Side-chain swaps in a minibinder against Arabidopsis HCS1

The binder covers an exposed strand of the target, the start of a neighbouring helix and several surrounding loops, a surface that mixes hydrophobic side chains with open backbone groups. The target is chloroplastic biotin--protein ligase 1 (HCS1) from Arabidopsis thaliana, and the binder has 86 residues.

Target sequence: AMESDASCSLVLCGKSSVETEVAKGLKNKNSLKLPDNTKVSLILESEAKNLVKDDDNSFNLSLFMNSIITHRFGRFLIWSPRLSSTHDVVSHNFSELPVGSVCVTDIQFKGRGRTKNVWESPKGCLMYSFTLEMEDGRVVPLIQYVVSLAVTEAVKDVCDKKGLPYIDVKIKWPNDLYVNGLKVGGILCTSTYRSKKFNVSVGVGLNVDNGQPTTCLNAVLKGMAPESNLLKREEILGAFFHKFEKFFDLFMDQGFKSLEELYYRTWLHSEQRVIVEDKVEDQVVQNVVTIQGLTSSGYLLAVGDDNQMYELHPDGNSFDFFKGLVRRKI

Starting binder: MTIKIRFKIETGKMHVQVEIEVSDPEELAEIFRWLLELAEWWWAFEVEIEVEVEENGKTYKFTIKVSDPEEALRILEEIIKRIKEL

The predicted pose of the binder on its target:
């Protein structure tokens, strides 16, 4: 089987001597595992000259680490030029890694099982996953909104600091990012409960410089300012962790309410009118509703023309926001 | 006796799994109540609870898929009763 022969090199990089000693310990014990019995080789950044220096398009570890000013998140980095899933790296090894560790790859590939073909994404996507802990399970699903807000604010911050035009990245509920009606990113969260804590692993993909299959941030920027400097994945990721750490602290201290005003400014759905279809026995029932925001549980809050409140769920509804139609799936 | 509880919620791209292991069926009612409260807070349309009991070298499995919390509690109380009879 293809999985039995796979191997993977992971480069470990720490912001300070503390994280560097963790990296040395992990390498010495060969402590990291991947699903499917993939063989893992751990390499310290100091040993990785052949992997990290040859290509302008490779993720620049030094550029990223020099940008990190956080106290918890982004201080321990795992990089590979190719991975099937950055999310698997951090989620499968959650207990072995410092909380807040991030895994980044240049190329994500698929093509296992019956097809036997290997598919590779084009370079230029910022693909990363990182970890966090939470204790209150009631608010765990809201973390995906905190992450999406941090991504949009990071893009704004980098553009502002570089004197670039504003790229209007919008949040499409629950976990997608859009520019000019085209998807540029997405967020995936998983969590397990262990030792009275929720261990959360967050995966993010953002089309920074890849161009296909949809659009990317640099394509939008070139259309607005053809002579401008372009965005780098490393700059965005550094700004992401700066914004995320601040937002996460506010979220944990004061709840999502502390972030709502900023979130709704970047939200695709402000006052969007949609038709909610539901099946009751054999009848399709249609109601026109206006989207108001999020419930305390993180689902869509809407008000109908009848002034009744509706709560819409991603697993119970099919969304076509461009046609203005929301269908209840069952 | 070893009792393992696996509780799964999937909502959009958020996936949460809770695994708990106990040796005393008297603790199950509190655990089930807590898990159903979590599902209610997350507004899960369906919740899957898998209970695996190992006793005298035999393994017993109960799987519950519920969308109604009151019915879920009745079913879970019946499962607790059956476990106590093992």
């Amino acid at each position: 089987a293809m999985e039995s022969d796979a191997s993977c090199s992971l480069v470990l990089c720490g912001k300070s001597s503390v994280e560097t000693e963790v990296a040395k310990g992990l390498k010495n014990k060969n402590s990291l595992k991947l699903p499917d019995n993939t063989k893992v080789s751990l390499i310290l950044e100091s040993e990785a000259k052949n992997l990290v220096k040859d290509d302008d398009n490779s993720f620049n570890l030094s550029l990223f680490m020099n940008s990190i000013i956080t106290h918890r998140f982004g201080r321990f980095l795992i990089w590979s030029p190719r991975l099937s899933s950055t999310h698997d790296v951090v989620s499968h090894n959650f207990s072995e890694l410092p909380v807040g560790s991030v895994c980044v790859t240049d190329i994500q590939f698929k093509g296992r099982g019956r097809t036997k073909n290997v598919w590779e994404s084009p370079k230029g996507c910022l693909m990363y996953s990182f970890t966090l802990e939470m204790e209150d399970g009631r608010v765990v699903p809201l973390i995906q909104y905190v992450v999406s807000l941090a991504v949009t604010e990071a893009v704004k911050d980098v553009c502002d600091k570089k004197g670039l035009p504003y790229i209007d990245v919008k949040i499409k509920w629950p976990n997608d990012l859009y520019v000019n009606g085209l998807k540029v990113g997405g967020i995936l969260c998983t969590s397990t409960y262990r030792s009275k804590k929720f261990n959360v692993s967050v995966g993010v993909g953002l089309n920074v410089d890849n161009g296909q299959p949809t659009t990317c941030l640099n394509a939008v920027l070139k259309g607005m300012a053809p002579e401008s400097n372009l965005l780098k994945r490393e700059e965005i990721l550094g700004a992401f962790f700066h914004k995320f750490e601040k937002f996460f602290d506010l979220f944990m201290d004061q709840g999502f309410k502390s972030l709502e005003e900023l979130y709704y400014r970047t939200w695709l759905h402000s006052e969007q009118r949609v038709i909610v279809e539901d099946k009751v026995e054999d009848q399709v029932v249609q109601n026109v509703v206006t989207i108001q925001g999020l419930t305390s549980s993180g689902y869509l809050l809407a008000v109908g023309d009848d002034n009744q409140m509706y709560e819409l769920h991603p697993d119970g509804n099919s969304f076509d926001f461009f046609k203005g139609l929301v269908r209840r799936k069952i | 006796m070893t009792i393992k509880i696996r509780f799964k919620i999937e909502t959009g791209k958020m996936h949460v799994q809770v695994e708990i292991e106990v040796s005393d069926p008297e603790e199950l009612a509190e655990i089930f109540r807590w898990l159903l409260e979590l599902a209610e807070w997350w507004w899960a349309f369906e919740v899957e609870i898998e209970v695996e009991v190992e006793e005298n070298g035999k393994t017993y499995k109960f799987t519950i898929k519920v969308s109604d919390p009151e019915e879920a509690l009745r079913i879970l109380e019946e499962i607790i009763k059956r476990i106590k009879e093992l």

All structures and binding effects here are computed, and none is measured. Each step makes swaps in the parent sequence, meaning the best binder so far.

Step 1 makes G12Y and V18N. Binder loop residue G12 only grazes target P314, while V18, on the binder's second strand, rests on target Y193. Compared with the parent sequence, this binder shows a loss of predicted affinity. No reliable pose emerges, so contacts cannot explain the loss.

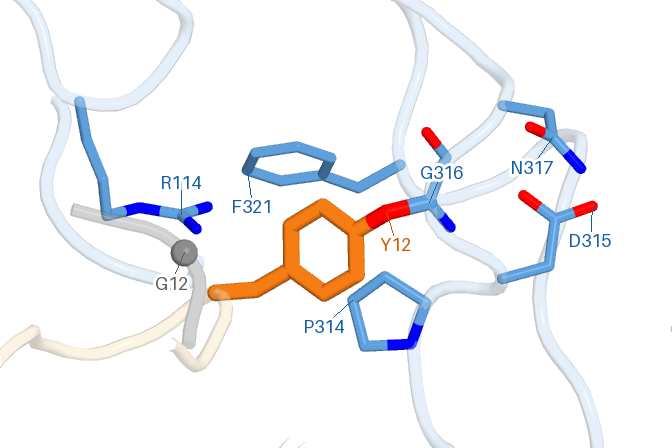
G12Y near target R114, P314 and D315, with the old residue in gray, the new one in orange and target residues in blue. Each close-up shows one of several predicted models, with close polar atoms joined by dashes; the discussion ignores those that don't recur across predictions.

Step 2 pairs G12H, at the same glycine beside target P314, with M14V. Binder M14, on the second strand, lies against target V140, P141 and C189. According to the model, the pair decreases binding. The placement of the binder is again uncertain. Valine may be too short for that hydrophobic patch, but the histidine could equally be responsible.

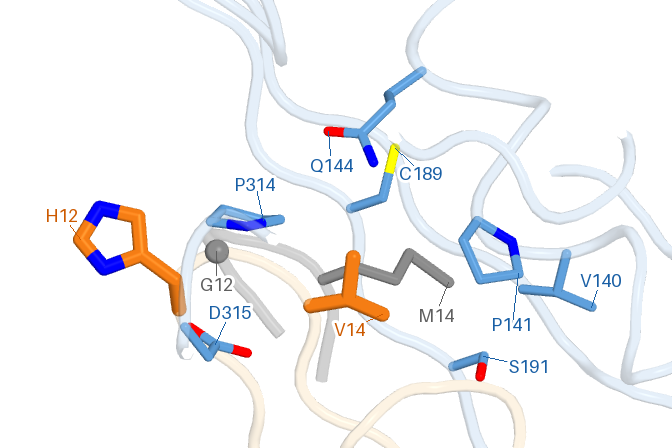
M14V and G12H with target V140, P141, C189 and P314.

Step 3 combines G12M with F45M. Binder G12 offers the target almost nothing, and binder loop residue F45 leans on target G316. The direction of computed binding is sharply upward, and both swaps enter the parent sequence. M12 settles among target P141, W173, S297, G298 and Y299, and its backbone hydrogen-bonds to target Q144. M45 keeps no lasting contact. A flexible nonpolar chain filling a partly aromatic pocket is the likely source of the gain, though neither swap is tested alone.

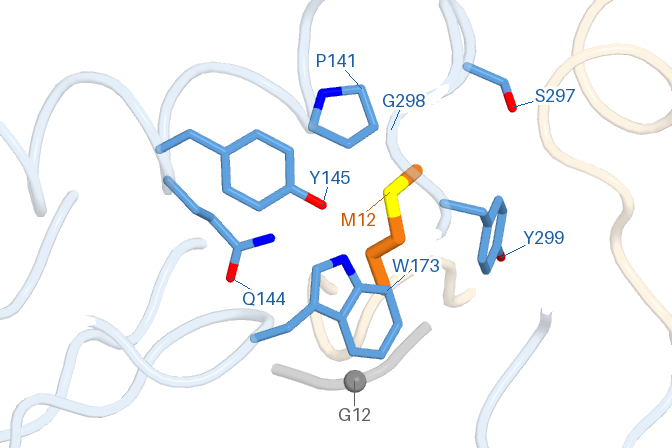
G12M with target P141, Q144, W173 and Y299.

Step 4 makes W34K and W43Y. W34, on the binder's first helix, covers target Y193 and F198, and binder loop residue W43 meets target H313 and V326. The variant is predicted to perform worse than the parent sequence. Y43 still reaches target H313 and adds Y299, but K34 finds no steady partner. Removing a large ring from the target's aromatic patch is the probable cost.

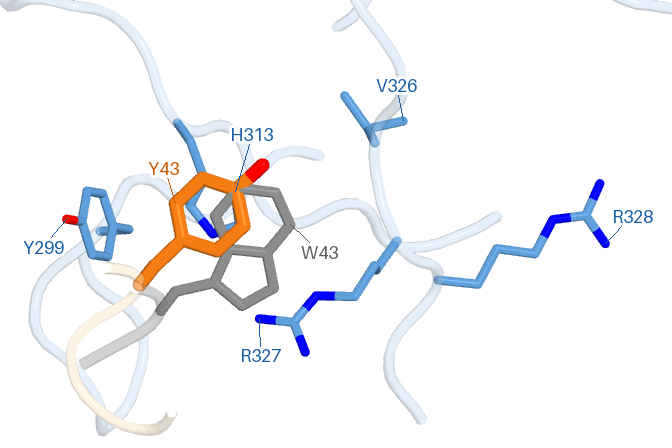
W43Y with target Y299, H313 and V326.

Step 5 puts V16M and I20F on the second strand, where V16 touches target S191 and F198 and I20 touches target Y193. Relative to the parent sequence, modelled affinity falls. Both new residues keep those partners, and M16 adds target V140, but binder M14 and E19 lose their packing on target T190 and T192. The bulkier side chains may disturb the fit between the strands.

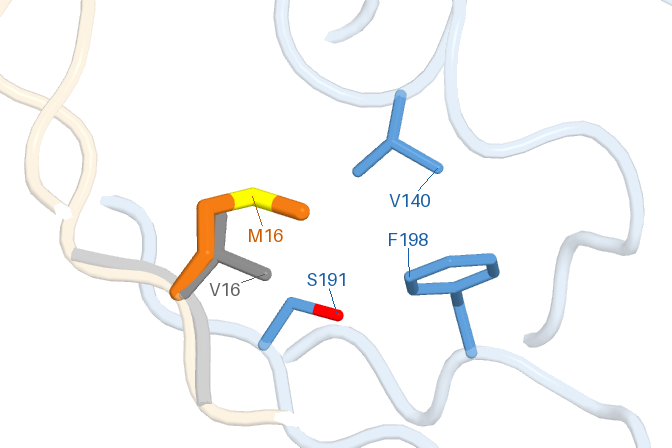
V16M with target V140, S191 and F198.

Step 6 makes V16H and V18N, replacing the binder valines that face target S191, F198 and Y193. In the model, these swaps greatly decrease binding. H16 hydrogen-bonds to target S191, and N18 to the backbone of target Y193. These bonds probably fail to repay the cost of stripping water from polar groups where nonpolar ones sat.

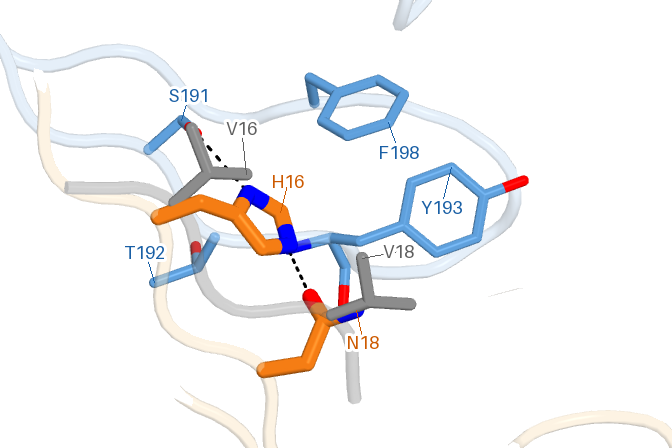
V16H and V18N with target S191, T192, Y193 and F198.

Step 7 tries H15L and V16I. Binder H15 pairs through its backbone with target C189 and S191, and V16 sits against target S191 and F198. Predicted binding moves upward, and both swaps are carried forward. L15 retains the backbone pairing with S191 only. I16 extends to target P141, and binder M14 now reaches target Q144. Isoleucine plausibly fills more space while keeping valine's strand-favoring branch, although leucine may share the credit.

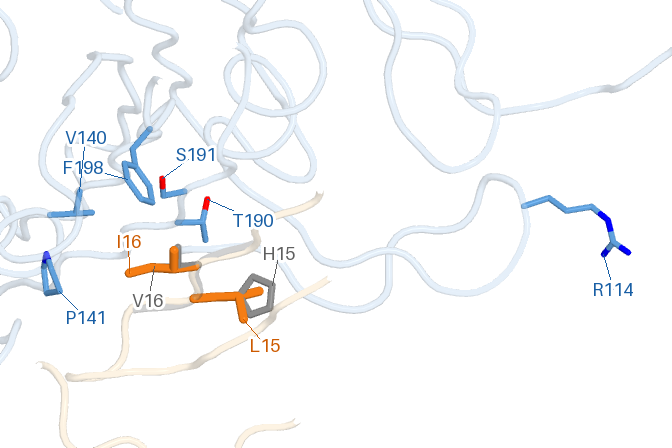
V16I and H15L with target P141, T190, S191 and F198.

Step 8 is the single swap M14W. Binder M14 is surrounded by target V140, P141, I143, Q144, C189 and T190. The variant is computed to perform far worse than the parent sequence. W14 reaches as far as target V200, but binder T11 loses its hydrogen bond to target Y299, and binder M12 loses its packing on target P141 and its bond to Q144. The rigid ring seems to fit only by displacing the adjoining binder loop.

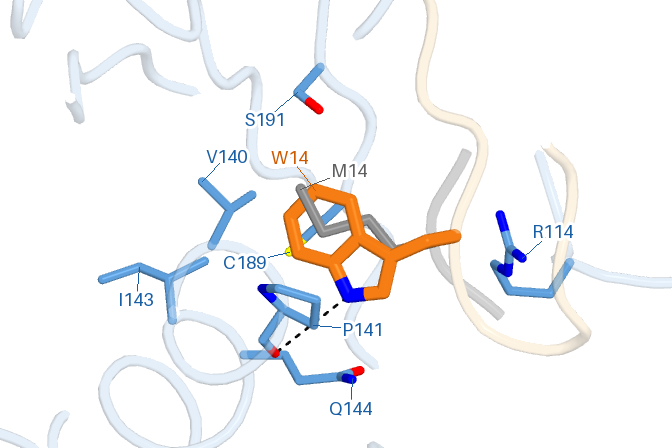
M14W with target V140, P141, I143, Q144 and C189.

Step 9 combines M14Y, in that same pocket, with W42R. W42, on the binder's first helix, lies on target G137 and P141, and its backbone bonds to target Y299. Compared with the parent sequence, this binder shows a large loss of expected affinity. There is no dependable pose to interpret. An aromatic ring may again crowd position 14, and arginine may replace the helix's tryptophan poorly.

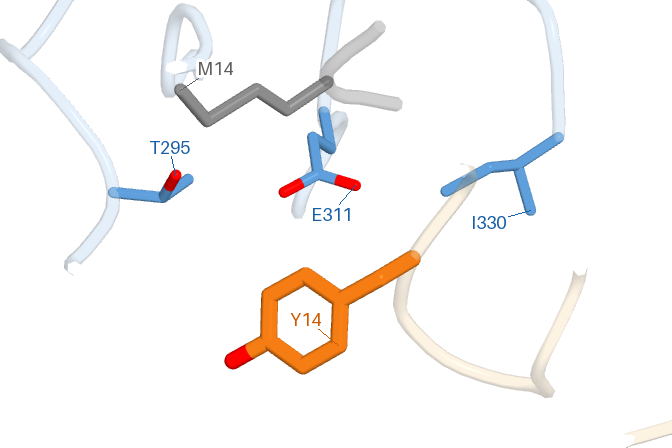
M14Y, with the old binder laid onto the new pose, near target T295, E311 and I330.

Step 10 makes L15R and W43Y. Binder L15 pairs with the backbone of target S191, and W43 touches target H313, L325 and R327. According to the model, binding is essentially unaffected, and the parent sequence stays. R15 regains the backbone bond to target C189, and Y43 hydrogen-bonds to target E311 and K329, perhaps gaining little over bonds to water. The tolerance of Y43 here also points to W34K as the likelier problem in step 4.

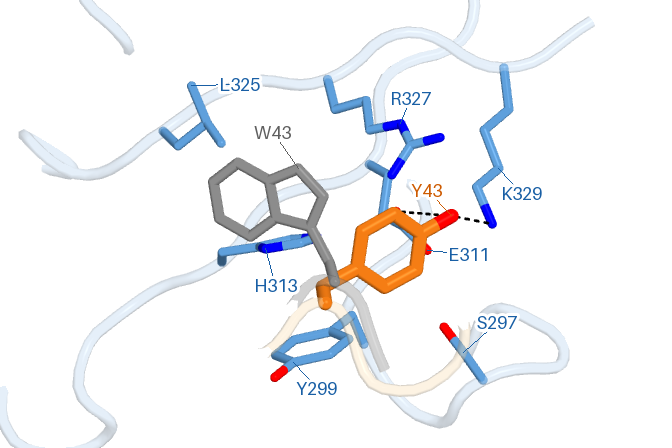
W43Y with target Y299, E311, H313, R327 and K329.

Step 11 brings in T11V and W42Y. T11, on the binder's first strand, touches target P141 and hydrogen-bonds to Y299, while W42 lies over target G137 and P141. The computed trend in binding is upward, and this variant becomes the parent sequence. V11 gives up the hydrogen bond but stays on P141. Y42 bonds to the backbones of target G137 and R138 and nestles against R138, P141 and S297. Tyrosine probably suits this rim by offering both a ring and a hydroxyl, but its effect is not separated from that of V11.

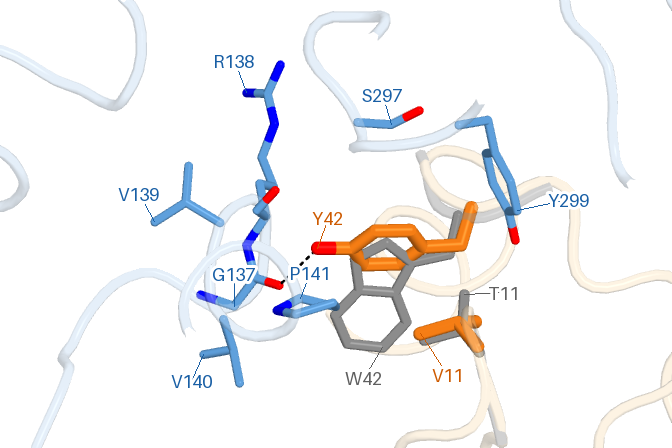
W42Y and T11V with target G137, R138, P141, S297 and Y299.

Step 12 makes Q17L and E19A on the second strand. Binder Q17 pairs with the backbone of target S191 and Y193, and E19 pairs with Y193 and touches target T192. The variant is predicted to perform slightly worse than the parent sequence. L17 preserves the backbone bonds, whereas A19 hardly reaches Y193. A looser end to the strand pairing could explain the small loss.

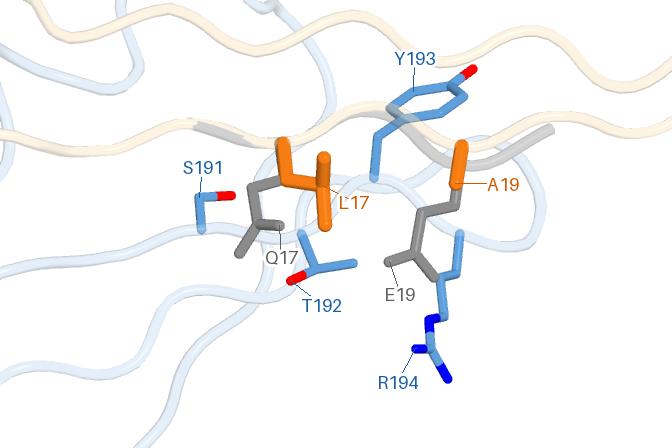
Q17L and E19A with target S191, T192, Y193 and R194.

Step 13 tries K13T and I20L. Binder loop residue K13 rests on target P174, and I20 on target Y193. Next to the parent sequence, this binder shows lower modelled affinity. T13 hydrogen-bonds to target Q144 and N175, and L20 stays on Y193. Binder M14 and I16, however, lose target Q144 and V140, respectively, so the new polar contacts may come at the expense of central packing.

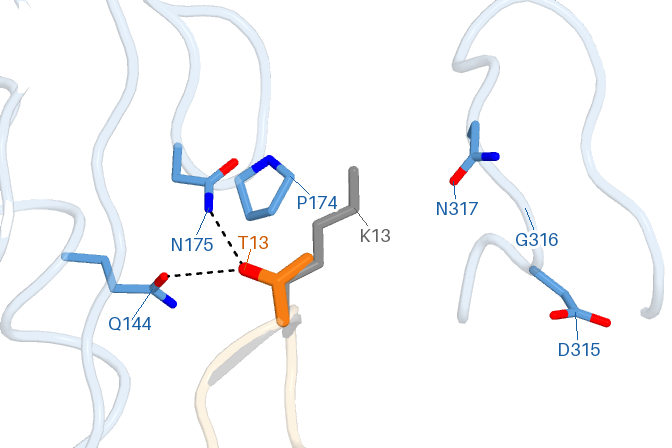
K13T with target Q144, P174 and N175.

Step 14 makes V18W and Y42Q. Binder V18 touches target Y193, and Y42 spans target G137, R138, P141 and S297. In the model, the swaps decrease binding by a wide margin. Q42 keeps bonds to target G137 and Y299 but loses the ring's packing. W18 reaches target Y193 and F198, while binder I20 and W34 lose Y193. Both the missing ring and crowding by tryptophan plausibly contribute.

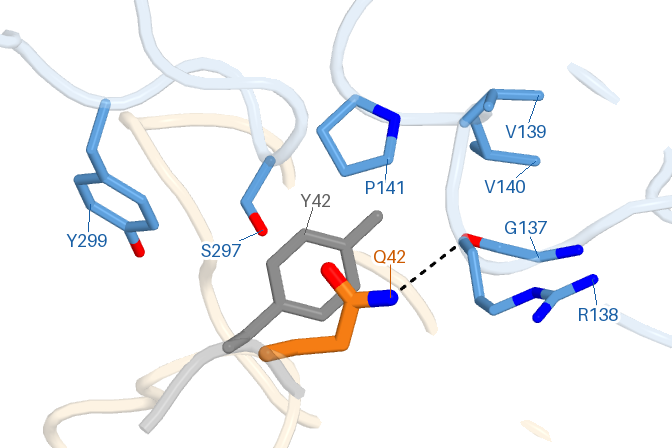
Y42Q with target G137, R138, P141, S297 and Y299.

The best design of the series is the parent sequence from step 11, carrying T11V, G12M, H15L, V16I, W42Y and F45M. Its interface is modelled with confidence, and its predicted binding is far better than that of the starting binder.

Final binder: MTIKIRFKIEVMKMLIQVEIEVSDPEELAEIFRWLLELAEWYWAMEVEIEVEVEENGKTYKFTIKVSDPEEALRILEEIIKRIKEL

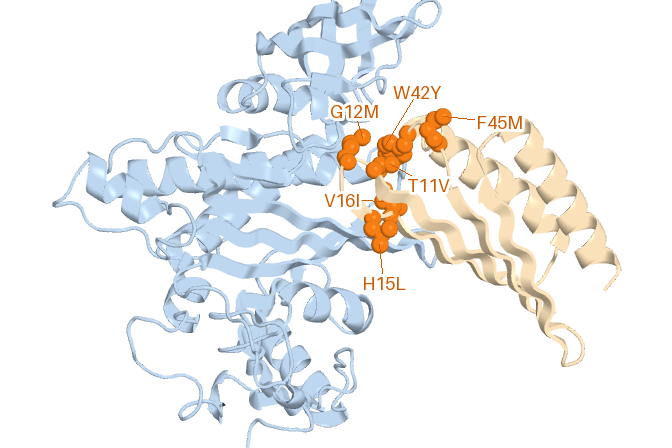
The whole final complex, with the target in pale blue, the binder in pale orange and side chains that differ from the start as orange spheres.

The predictions favor a binder strand whose backbone, at positions 15, 17 and 19, pairs with target S191 and Y193. Side chains at 15 and 17 appear fairly free to vary. The packing positions look more selective: flexible methionines at binder 12 and 14 for the pockets around target P141, and compact, branched hydrophobic residues at 16, 18 and 20 along target V140, F198 and Y193. On the binder helix, the models favor tryptophan at 34 over the target's aromatic patch and tyrosine at 42 beside target G137 and R138.

The clearest thing to avoid is tryptophan at binder 14. Paired swaps also argue, less directly, against tyrosine or valine there, polar or bulky residues at 16 and 18, and losing the rings at 34 and 42. Added hydrogen bonds are not expected to improve binding when they displace hydrophobic packing.